User: The target is large ribosomal subunit protein bL9.

Target sequence: MRLILLEKIKNIGNAGQVVEVKSGYARNFLIPKGKAIFASKENIKNHELHQRELEEKSFKKILNAKDKINQLQSVGKVIVYSQAGSKGKLFGSVGPSEVVTAIKSLGMEVNKKELIFNDGNLHYIGVHTIVFQPHKKVKTDFLVEIIPC

Starting minibinder: MMEMVLRLLMRTVELIDAGKTEEEVTDIMHKAVLEETGGDLRKARTAARDMVDVAEIATEEEPEDVQQIIDKYKEMVPILEEVLERVEGLLQ

In silico complex, binder last:
Amino acid sequence: MRLILLEKIKNIGNAGQVVEVKSGYARNFLIPKGKAIFASKENIKNHELHQRELEEKSFKKILNAKDKINQLQSVGKVIVYSQAGSKGKLFGSVGPSEVVTAIKSLGMEVNKKELIFNDGNLHYIGVHTIVFQPHKKVKTDFLVEIIPC
Amino acid sequence: MMEMVLRLLMRTVELIDAGKTEEEVTDIMHKAVLEETGGDLRKARTAARDMVDVAEIATEEEPEDVQQIIDKYKEMVPILEEVLERVEGLLQ
Repeated sequence: MRLILLEKIKNIGNAGQVVEVKSGYARNFLIPKGKAIFASKENIKNHELHQRELEEKSFKKILNAKDKINQLQSVGKVIVYSQAGSKGKLFGSVGPSEVVTAIKSLGMEVNKKELIFNDGNLHYIGVHTIVFQPHKKVKTDFLVEIIPC
Repeated sequence: MMEMVLRLLMRTVELIDAGKTEEEVTDIMHKAVLEETGGDLRKARTAARDMVDVAEIATEEEPEDVQQIIDKYKEMVPILEEVLERVEGLLQ
């Protein structure tokens, strides 16, 4: 019996694969458990359309992340004003909230979760490098300058 | 340009699924990139580079339910690299 697998089945195949199995195994286990469907012409076509939707969604997610990086790079160095002492140490700190606010004032929306502060919040004036990661595989460095006010 | 790159990527997938050879897909997609960019070679190079980058990143995704799709992305990368190479040759 030919089936389309809906999930990975050890020693049988991967999700989306058309496989041949014993009809008892198909009728008594794989199909009733929702692990596979009969590989009819209609089911194969519908599965291919679903796979095409997944491919499009994946590409679109990656493209959106690349576009956000291009937008951030186009605003240049991000400037944050903060009060500092005589040796340049901030009275408080600059973290994701302050940087998101600064980027928003430049016309771009970012989420705090997309900002990575490798050394924690910023405590000194001057130029710092922050990571912007809108996708787990797509990231860039950008500059934040803290200017005393 | 994001929508154009998405259309070109999806067209590449469709040609591969239709069983066309790497050479056939390369020839078709090289023409498609030039047509979509109106013959602007710098824009065509940017689009082709984005297509390569997206396909490469997509091959690194690991959801087990998409393994056959990942194998397709691995096939796409050398095709799209050849398309990029042809566009770069025109920019000489």

Reply: All structures and outcomes here are computed predictions, untested by experiment.

User: Is binding impaired by K43T with Y73F? The binder's Lys43 has no steady target contact, while its Tyr73, in helix 4, rests against target Glu55 and Phe59.

Reply: Yes, predicted binding is severely impaired, and the starting sequence remains the working design. The mutant cannot be placed reliably on the target. It loses a positive charge and a ring hydroxyl together, so neither change can be blamed alone.

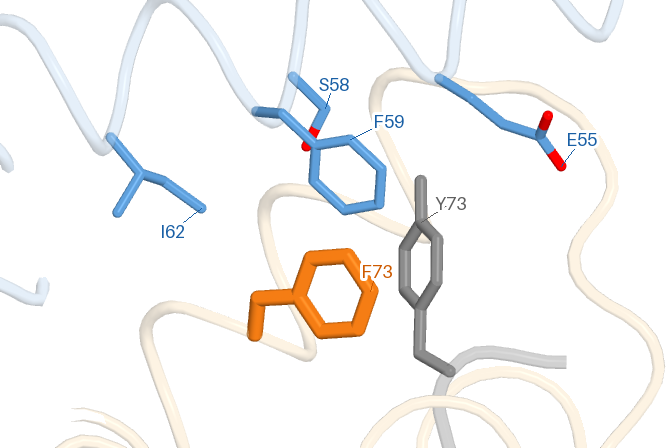
Y73F overlaid on the earlier pose near target Glu55, Ser58, Phe59 and Ile62, with the old side chain gray, the new one orange and target residues blue. Throughout, dashed lines are the polar contacts of just the one model drawn; a bond that most other predictions lack is treated as absent in the text.

User: Is complex formation favoured or disfavoured by V5Y with Y73I? Binder Val5, in helix 1, touches target Leu63, and Tyr73 meets target Glu55 and Phe59.

Reply: Strongly disfavoured in the prediction, so neither mutation is kept. No dependable binding arrangement emerges. A bulky tyrosine may crowd target Leu63, or isoleucine may substitute poorly for an aromatic ring beside Phe59.

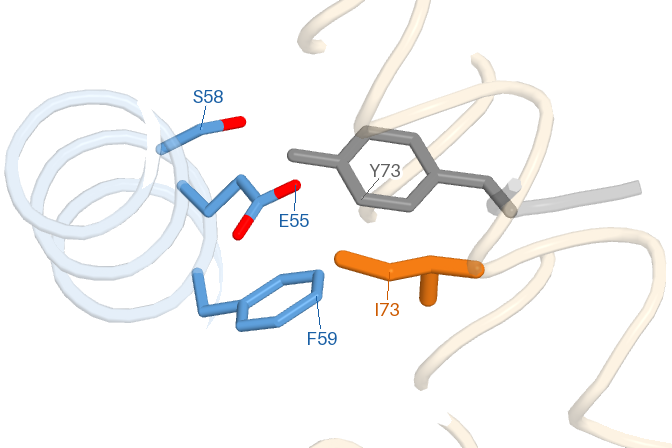
Y73I overlaid on the earlier pose, with target Glu55, Ser58 and Phe59.

User: True or false: E60Q with E64Q strengthens binding. Binder Glu60, in helix 3, grazes target Lys137, and Glu64, in a loop, has no steady partner.

Reply: False; predicted binding is essentially unchanged, and the working design stays. The neutral Gln60 settles against target Lys137, but binder Ile57 loses its contact with that lysine, and Gln64 remains unengaged. One contact may simply replace another.

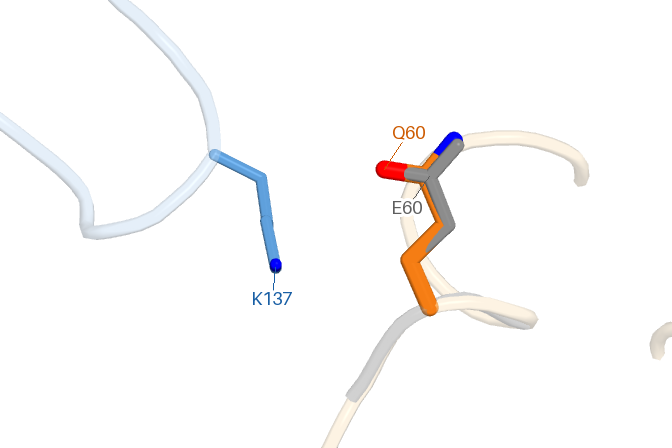
E60Q beside target Lys137, with the old binder overlaid on the new pose.

User: Do E64K and V66I impair binding? Both lie in a binder loop, where Glu64 makes no lasting contact and Val66 just brushes target Leu54.

Reply: No, modelled binding is preserved, though the pair is not adopted. The larger Ile66 reaches target Leu54 properly, binder Asp53 adds packing with target Lys66, and Lys64 finds no partner. These additions apparently count for little.

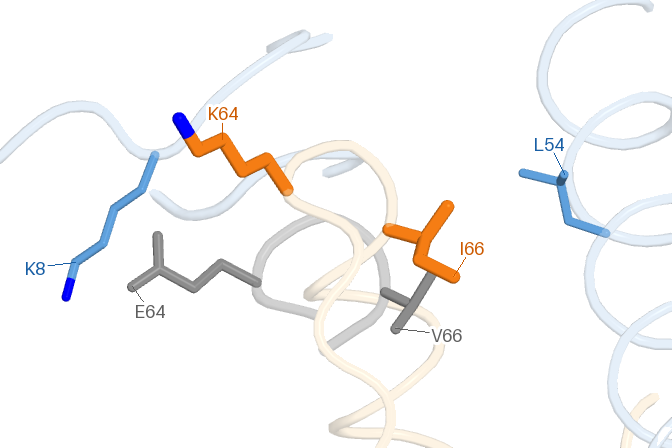
V66I and E64K, with target Lys8 and Leu54.

User: Do A55V and Y73F favour or disfavour the complex? Binder Ala55, in helix 3, has no steady contact, while Tyr73 lies against target Glu55 and Phe59.

Reply: The complex is predicted to be favoured, and this mutant becomes the working design. Binder Val55 now touches target Phe59, while Phe73 keeps the tyrosine's contacts and adds target Ser58. A fuller hydrophobic pocket around Phe59 is a plausible reason. Y73F also appears in the poor K43T mutant, so either Thr43 is the problem there or phenylalanine's effect depends on its neighbours.

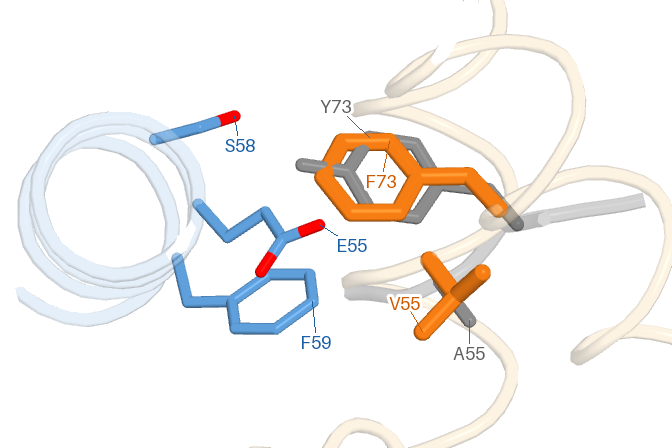
Y73F and A55V, with target Glu55, Ser58 and Phe59.

User: True or false: L6F with L91A strengthens binding. Binder Leu6, in helix 1, touches target Glu56, Phe59, Lys60 and Leu63; Leu91, in helix 4, has no regular contact.

Reply: False; computed binding is about the same, and neither mutation is kept. Phe6 meets the same residues, and Ala91 stays uninvolved. Binder Met2 gains contact with target Asp67, and binder Glu14 a salt bridge to target Arg52. The site seems to accept either hydrophobic side chain.

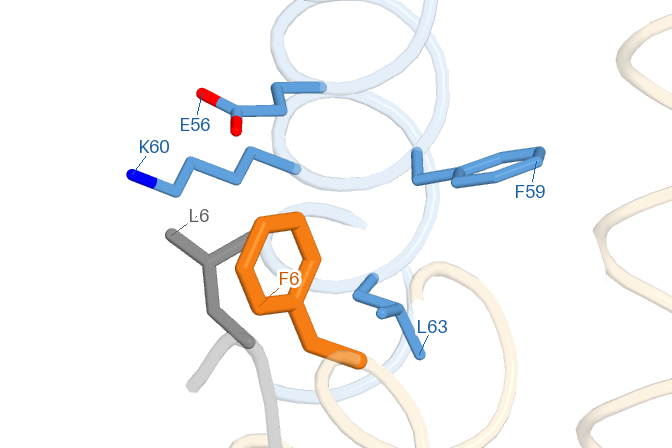
L6F among target Glu56, Phe59, Lys60 and Leu63.

User: Is binding impaired by L9R with E64L? Binder Leu9, in helix 1, sits against target Phe59, and the loop's Glu64 has no steady partner.

Reply: Yes, greatly, according to the prediction, so the working design stands. The mutant has no trustworthy placement. Since position 64 tolerates glutamine and lysine, the likelier culprit is Arg9, which would push a charge into the hydrophobic surroundings of target Phe59.

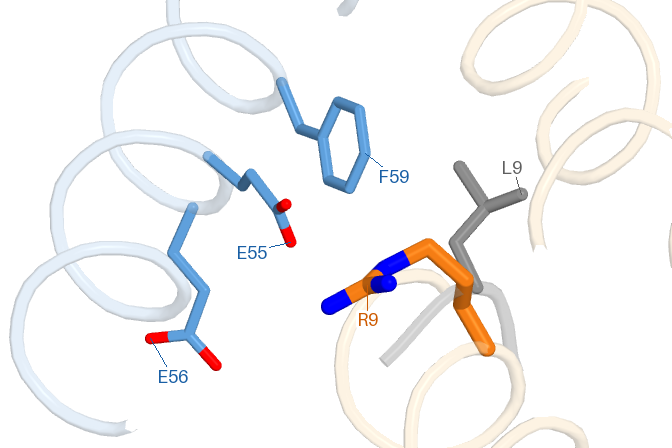
L9R, with target Glu55, Glu56 and Phe59.

User: Is complex formation favoured or disfavoured by E14Y with K72R? Binder Glu14, in helix 1, now only skims target Arg52. Binder Lys72, in helix 4, lies along target Glu55 and forms a salt bridge with it.

Reply: Heavily disfavoured, as modelled, and both are dropped. Tyr14 rests on target Arg52. Arg72 keeps the salt bridge but loses the packing, and brings its positive charge near that same Arg52. Repulsion may contribute, as may removing the acid at position 14.

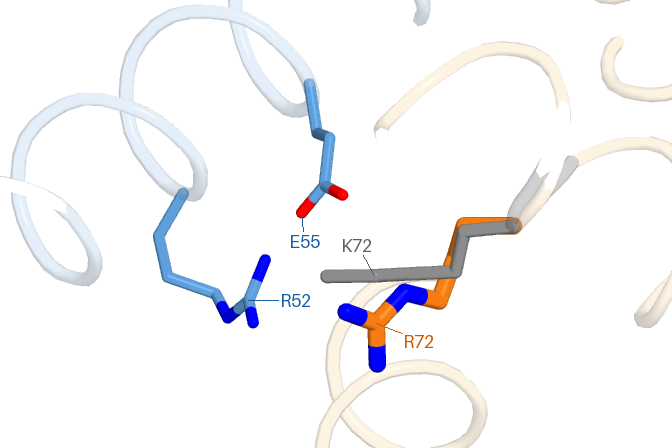
K72R, with target Arg52 and Glu55.

User: True or false: Q67R with F73Y strengthens binding. In binder helix 4, Gln67 touches target Asn14, and Phe73 touches target Glu55, Ser58 and Phe59.

Reply: False; expected binding hardly moves, so Gln67 and Phe73 stay. Arg67 only grazes target Asn14, and Tyr73 gives up target Ser58. Binder Ala58 gains contact with target Phe59 as binder Met76 loses it. Either ring appears acceptable here, which hints that Val55 matters more to the earlier gain, although no mutant isolates it.

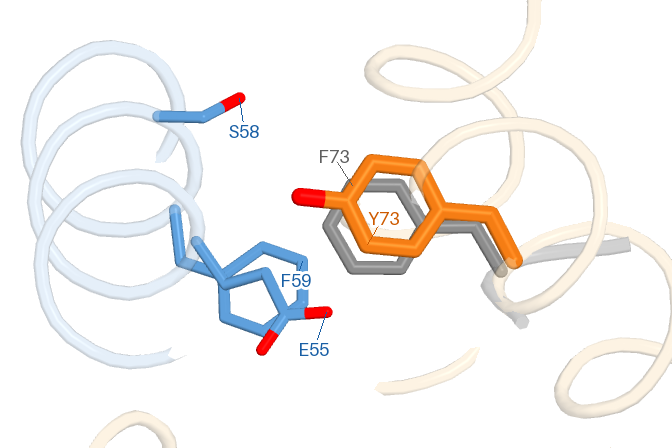
F73Y, with target Glu55, Ser58 and Phe59.

User: Do E14D and D17E impair binding? In binder helix 1, Glu14 brushes target Arg52, while Asp17 forms a salt bridge with it but sits near the target's negative Glu55.

Reply: No, binding is predicted to hold level, and the working design is unchanged. Asp14 takes over the bridge to Arg52, while Glu17 ends up near another target acid, Glu48. Binder Ala58 and Gln68 gain contacts with target Phe59 and Gly16, respectively. With both the attraction and the repulsion relocated, the balance probably stays similar.

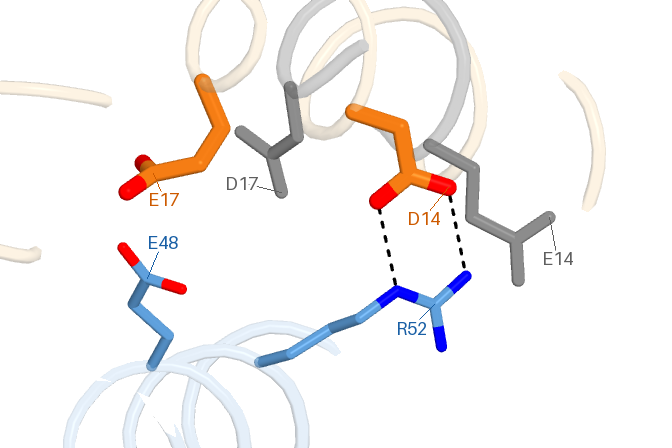
D17E and E14D, with target Glu48 and Arg52.

User: Does E14D with E62M favour or disfavour the complex? Binder Glu14 has only glancing contact with target Arg52, as does the binder's loop residue Glu62 with target Lys136.

Reply: The prediction favours it, and this mutant becomes the working design. Asp14 forms a salt bridge with target Arg52, Met62 skims target Ser58, and binder Ala58 meets target Phe59. Meanwhile, binder Asp17 loses its bridge and Phe73 its Ser58 contact. E14D brings no gain alongside D17E, so E62M or retaining Asp17 may matter, but the contacts do not clearly explain the improvement.

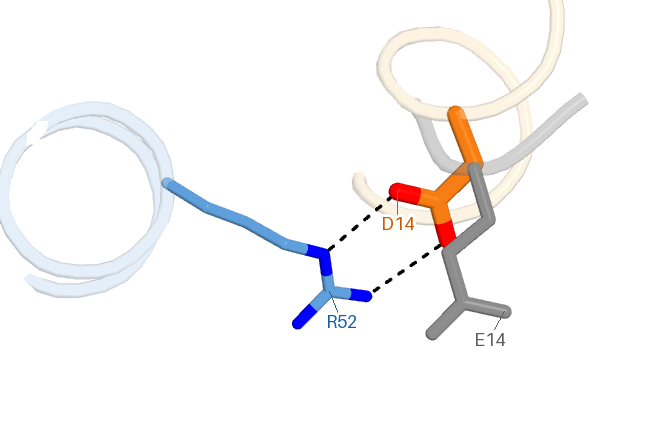
E14D beside target Arg52.

User: True or false: L6I with K72F strengthens binding. Binder Leu6 now touches target Lys60 and Leu63, and Lys72 has both packing and a salt bridge with target Glu55.

Reply: False; predicted binding gets weaker, and neither is kept. Ile6 retains those contacts and adds target Phe59, while Phe72 touches Glu55 without pairing with its charge. Binder Ile57 gains target Val138 and binder Asp17 escapes Glu55, but the binder's Val13 loses target Phe59 and its Glu60 loses a bridge to target Lys137. The missing salt bridges may outweigh the gains.

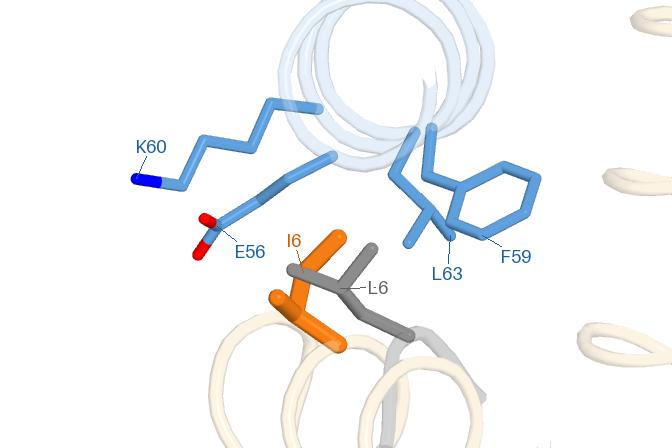
L6I among target Glu56, Phe59, Lys60 and Leu63.

User: Is binding impaired by D53E with I57R? In binder helix 3, Asp53 forms a salt bridge with target Lys66, and Ile57 leans on target Ile62 and Lys137.

Reply: Yes, computed binding suffers badly, so the working design stays. No convincing bound structure results. Glutamate keeps the negative charge, whereas arginine puts a positive one beside a hydrophobic residue and a lysine. That makes I57R the stronger suspect, though it is not tested alone.

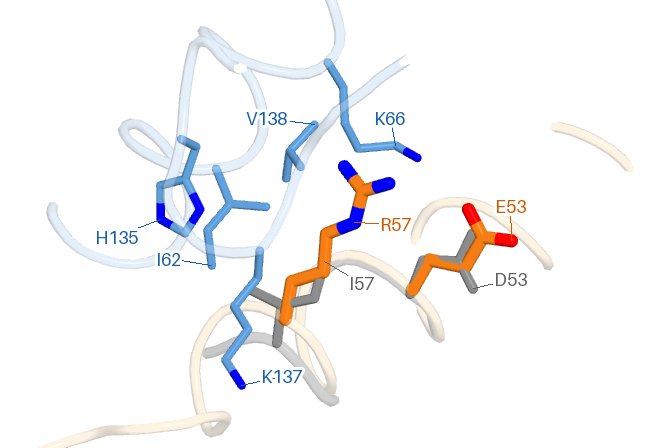
I57R and D53E overlaid on the earlier pose, with target Ile62, Lys66, His135, Lys137 and Val138.

User: Is complex formation favoured or disfavoured by M2L with V5A? In binder helix 1, Met2 touches target Leu63 and Asn64, and Val5 also touches Leu63.

Reply: Neither; modelled formation is about the same, and the pair is not carried forward. Leu2 keeps those contacts and adds target Asp67, while Ala5 still reaches Leu63. This end of the helix seems tolerant of modest nonpolar swaps.

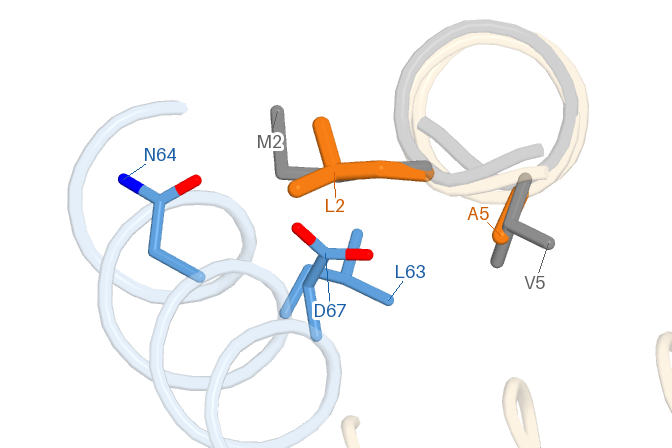
M2L and V5A, with target Leu63, Asn64 and Asp67.

User: True or false: D14Q with Q68L strengthens binding. Binder Asp14 bridges to target Arg52, while Gln68, in helix 4, touches target Gly16 and hydrogen-bonds to target Gln51.

Reply: False; predicted binding is essentially unchanged, so the working design stands. Gln14 scarcely reaches Arg52, and Leu68 trades its predecessor's contacts for target Gln17. Binder Asp17 regains its salt bridge to Arg52, which may compensate.

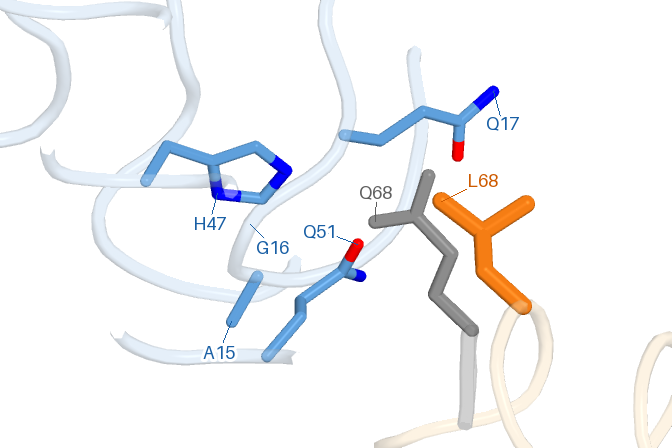
Q68L, with target Ala15, Gly16, Gln17, His47 and Gln51.

User: Which design comes out best, and what does this target want from a binder?

Reply: The best carries E14D, A55V, E62M and Y73F. It is predicted to bind far better than the start, with a confidently modelled interface.

Its sequence: MMEMVLRLLMRTVDLIDAGKTEEEVTDIMHKAVLEETGGDLRKARTAARDMVDVVEIATEEMPEDVQQIIDKFKEMVPILEEVLERVEGLLQ

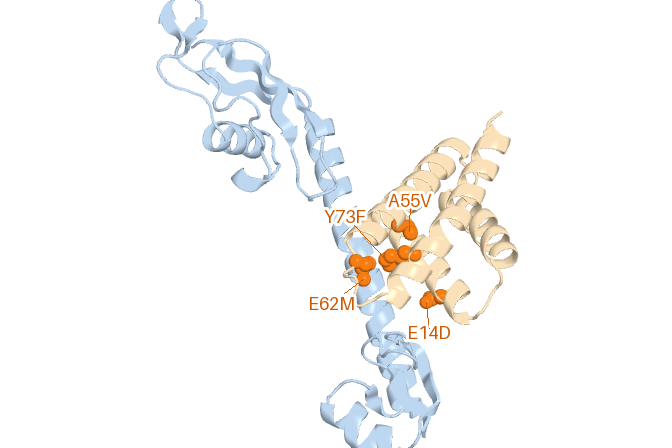
The whole final complex, with the target pale blue, the binder pale orange and side chains that differ from the start as orange spheres.

The predictions favour a hydrophobic pocket around target Phe59, built from binder Leu9, Met10, Val13, Val54, Val55, Ala58 and an aromatic ring at 73. Nonpolar side chains at binder positions 2, 5 and 6 cover target Leu63 with some freedom in size, while binder Ile57 covers target Ile62.

Around that centre, they favour complementary charges: a binder acid at 14 or 17 for target Arg52, acids at 50 and 53 for target Lys66, acids at 60 and 61 for target Lys137 and Lys61, and lysine at 72 for target Glu55.

They disfavour mutants with arginine at binder position 9 or 57, or with Lys72 replaced by arginine or phenylalanine, as well as V5Y with Y73I and K43T with Y73F. Each warning comes from paired mutations, so blame on any single residue remains an inference.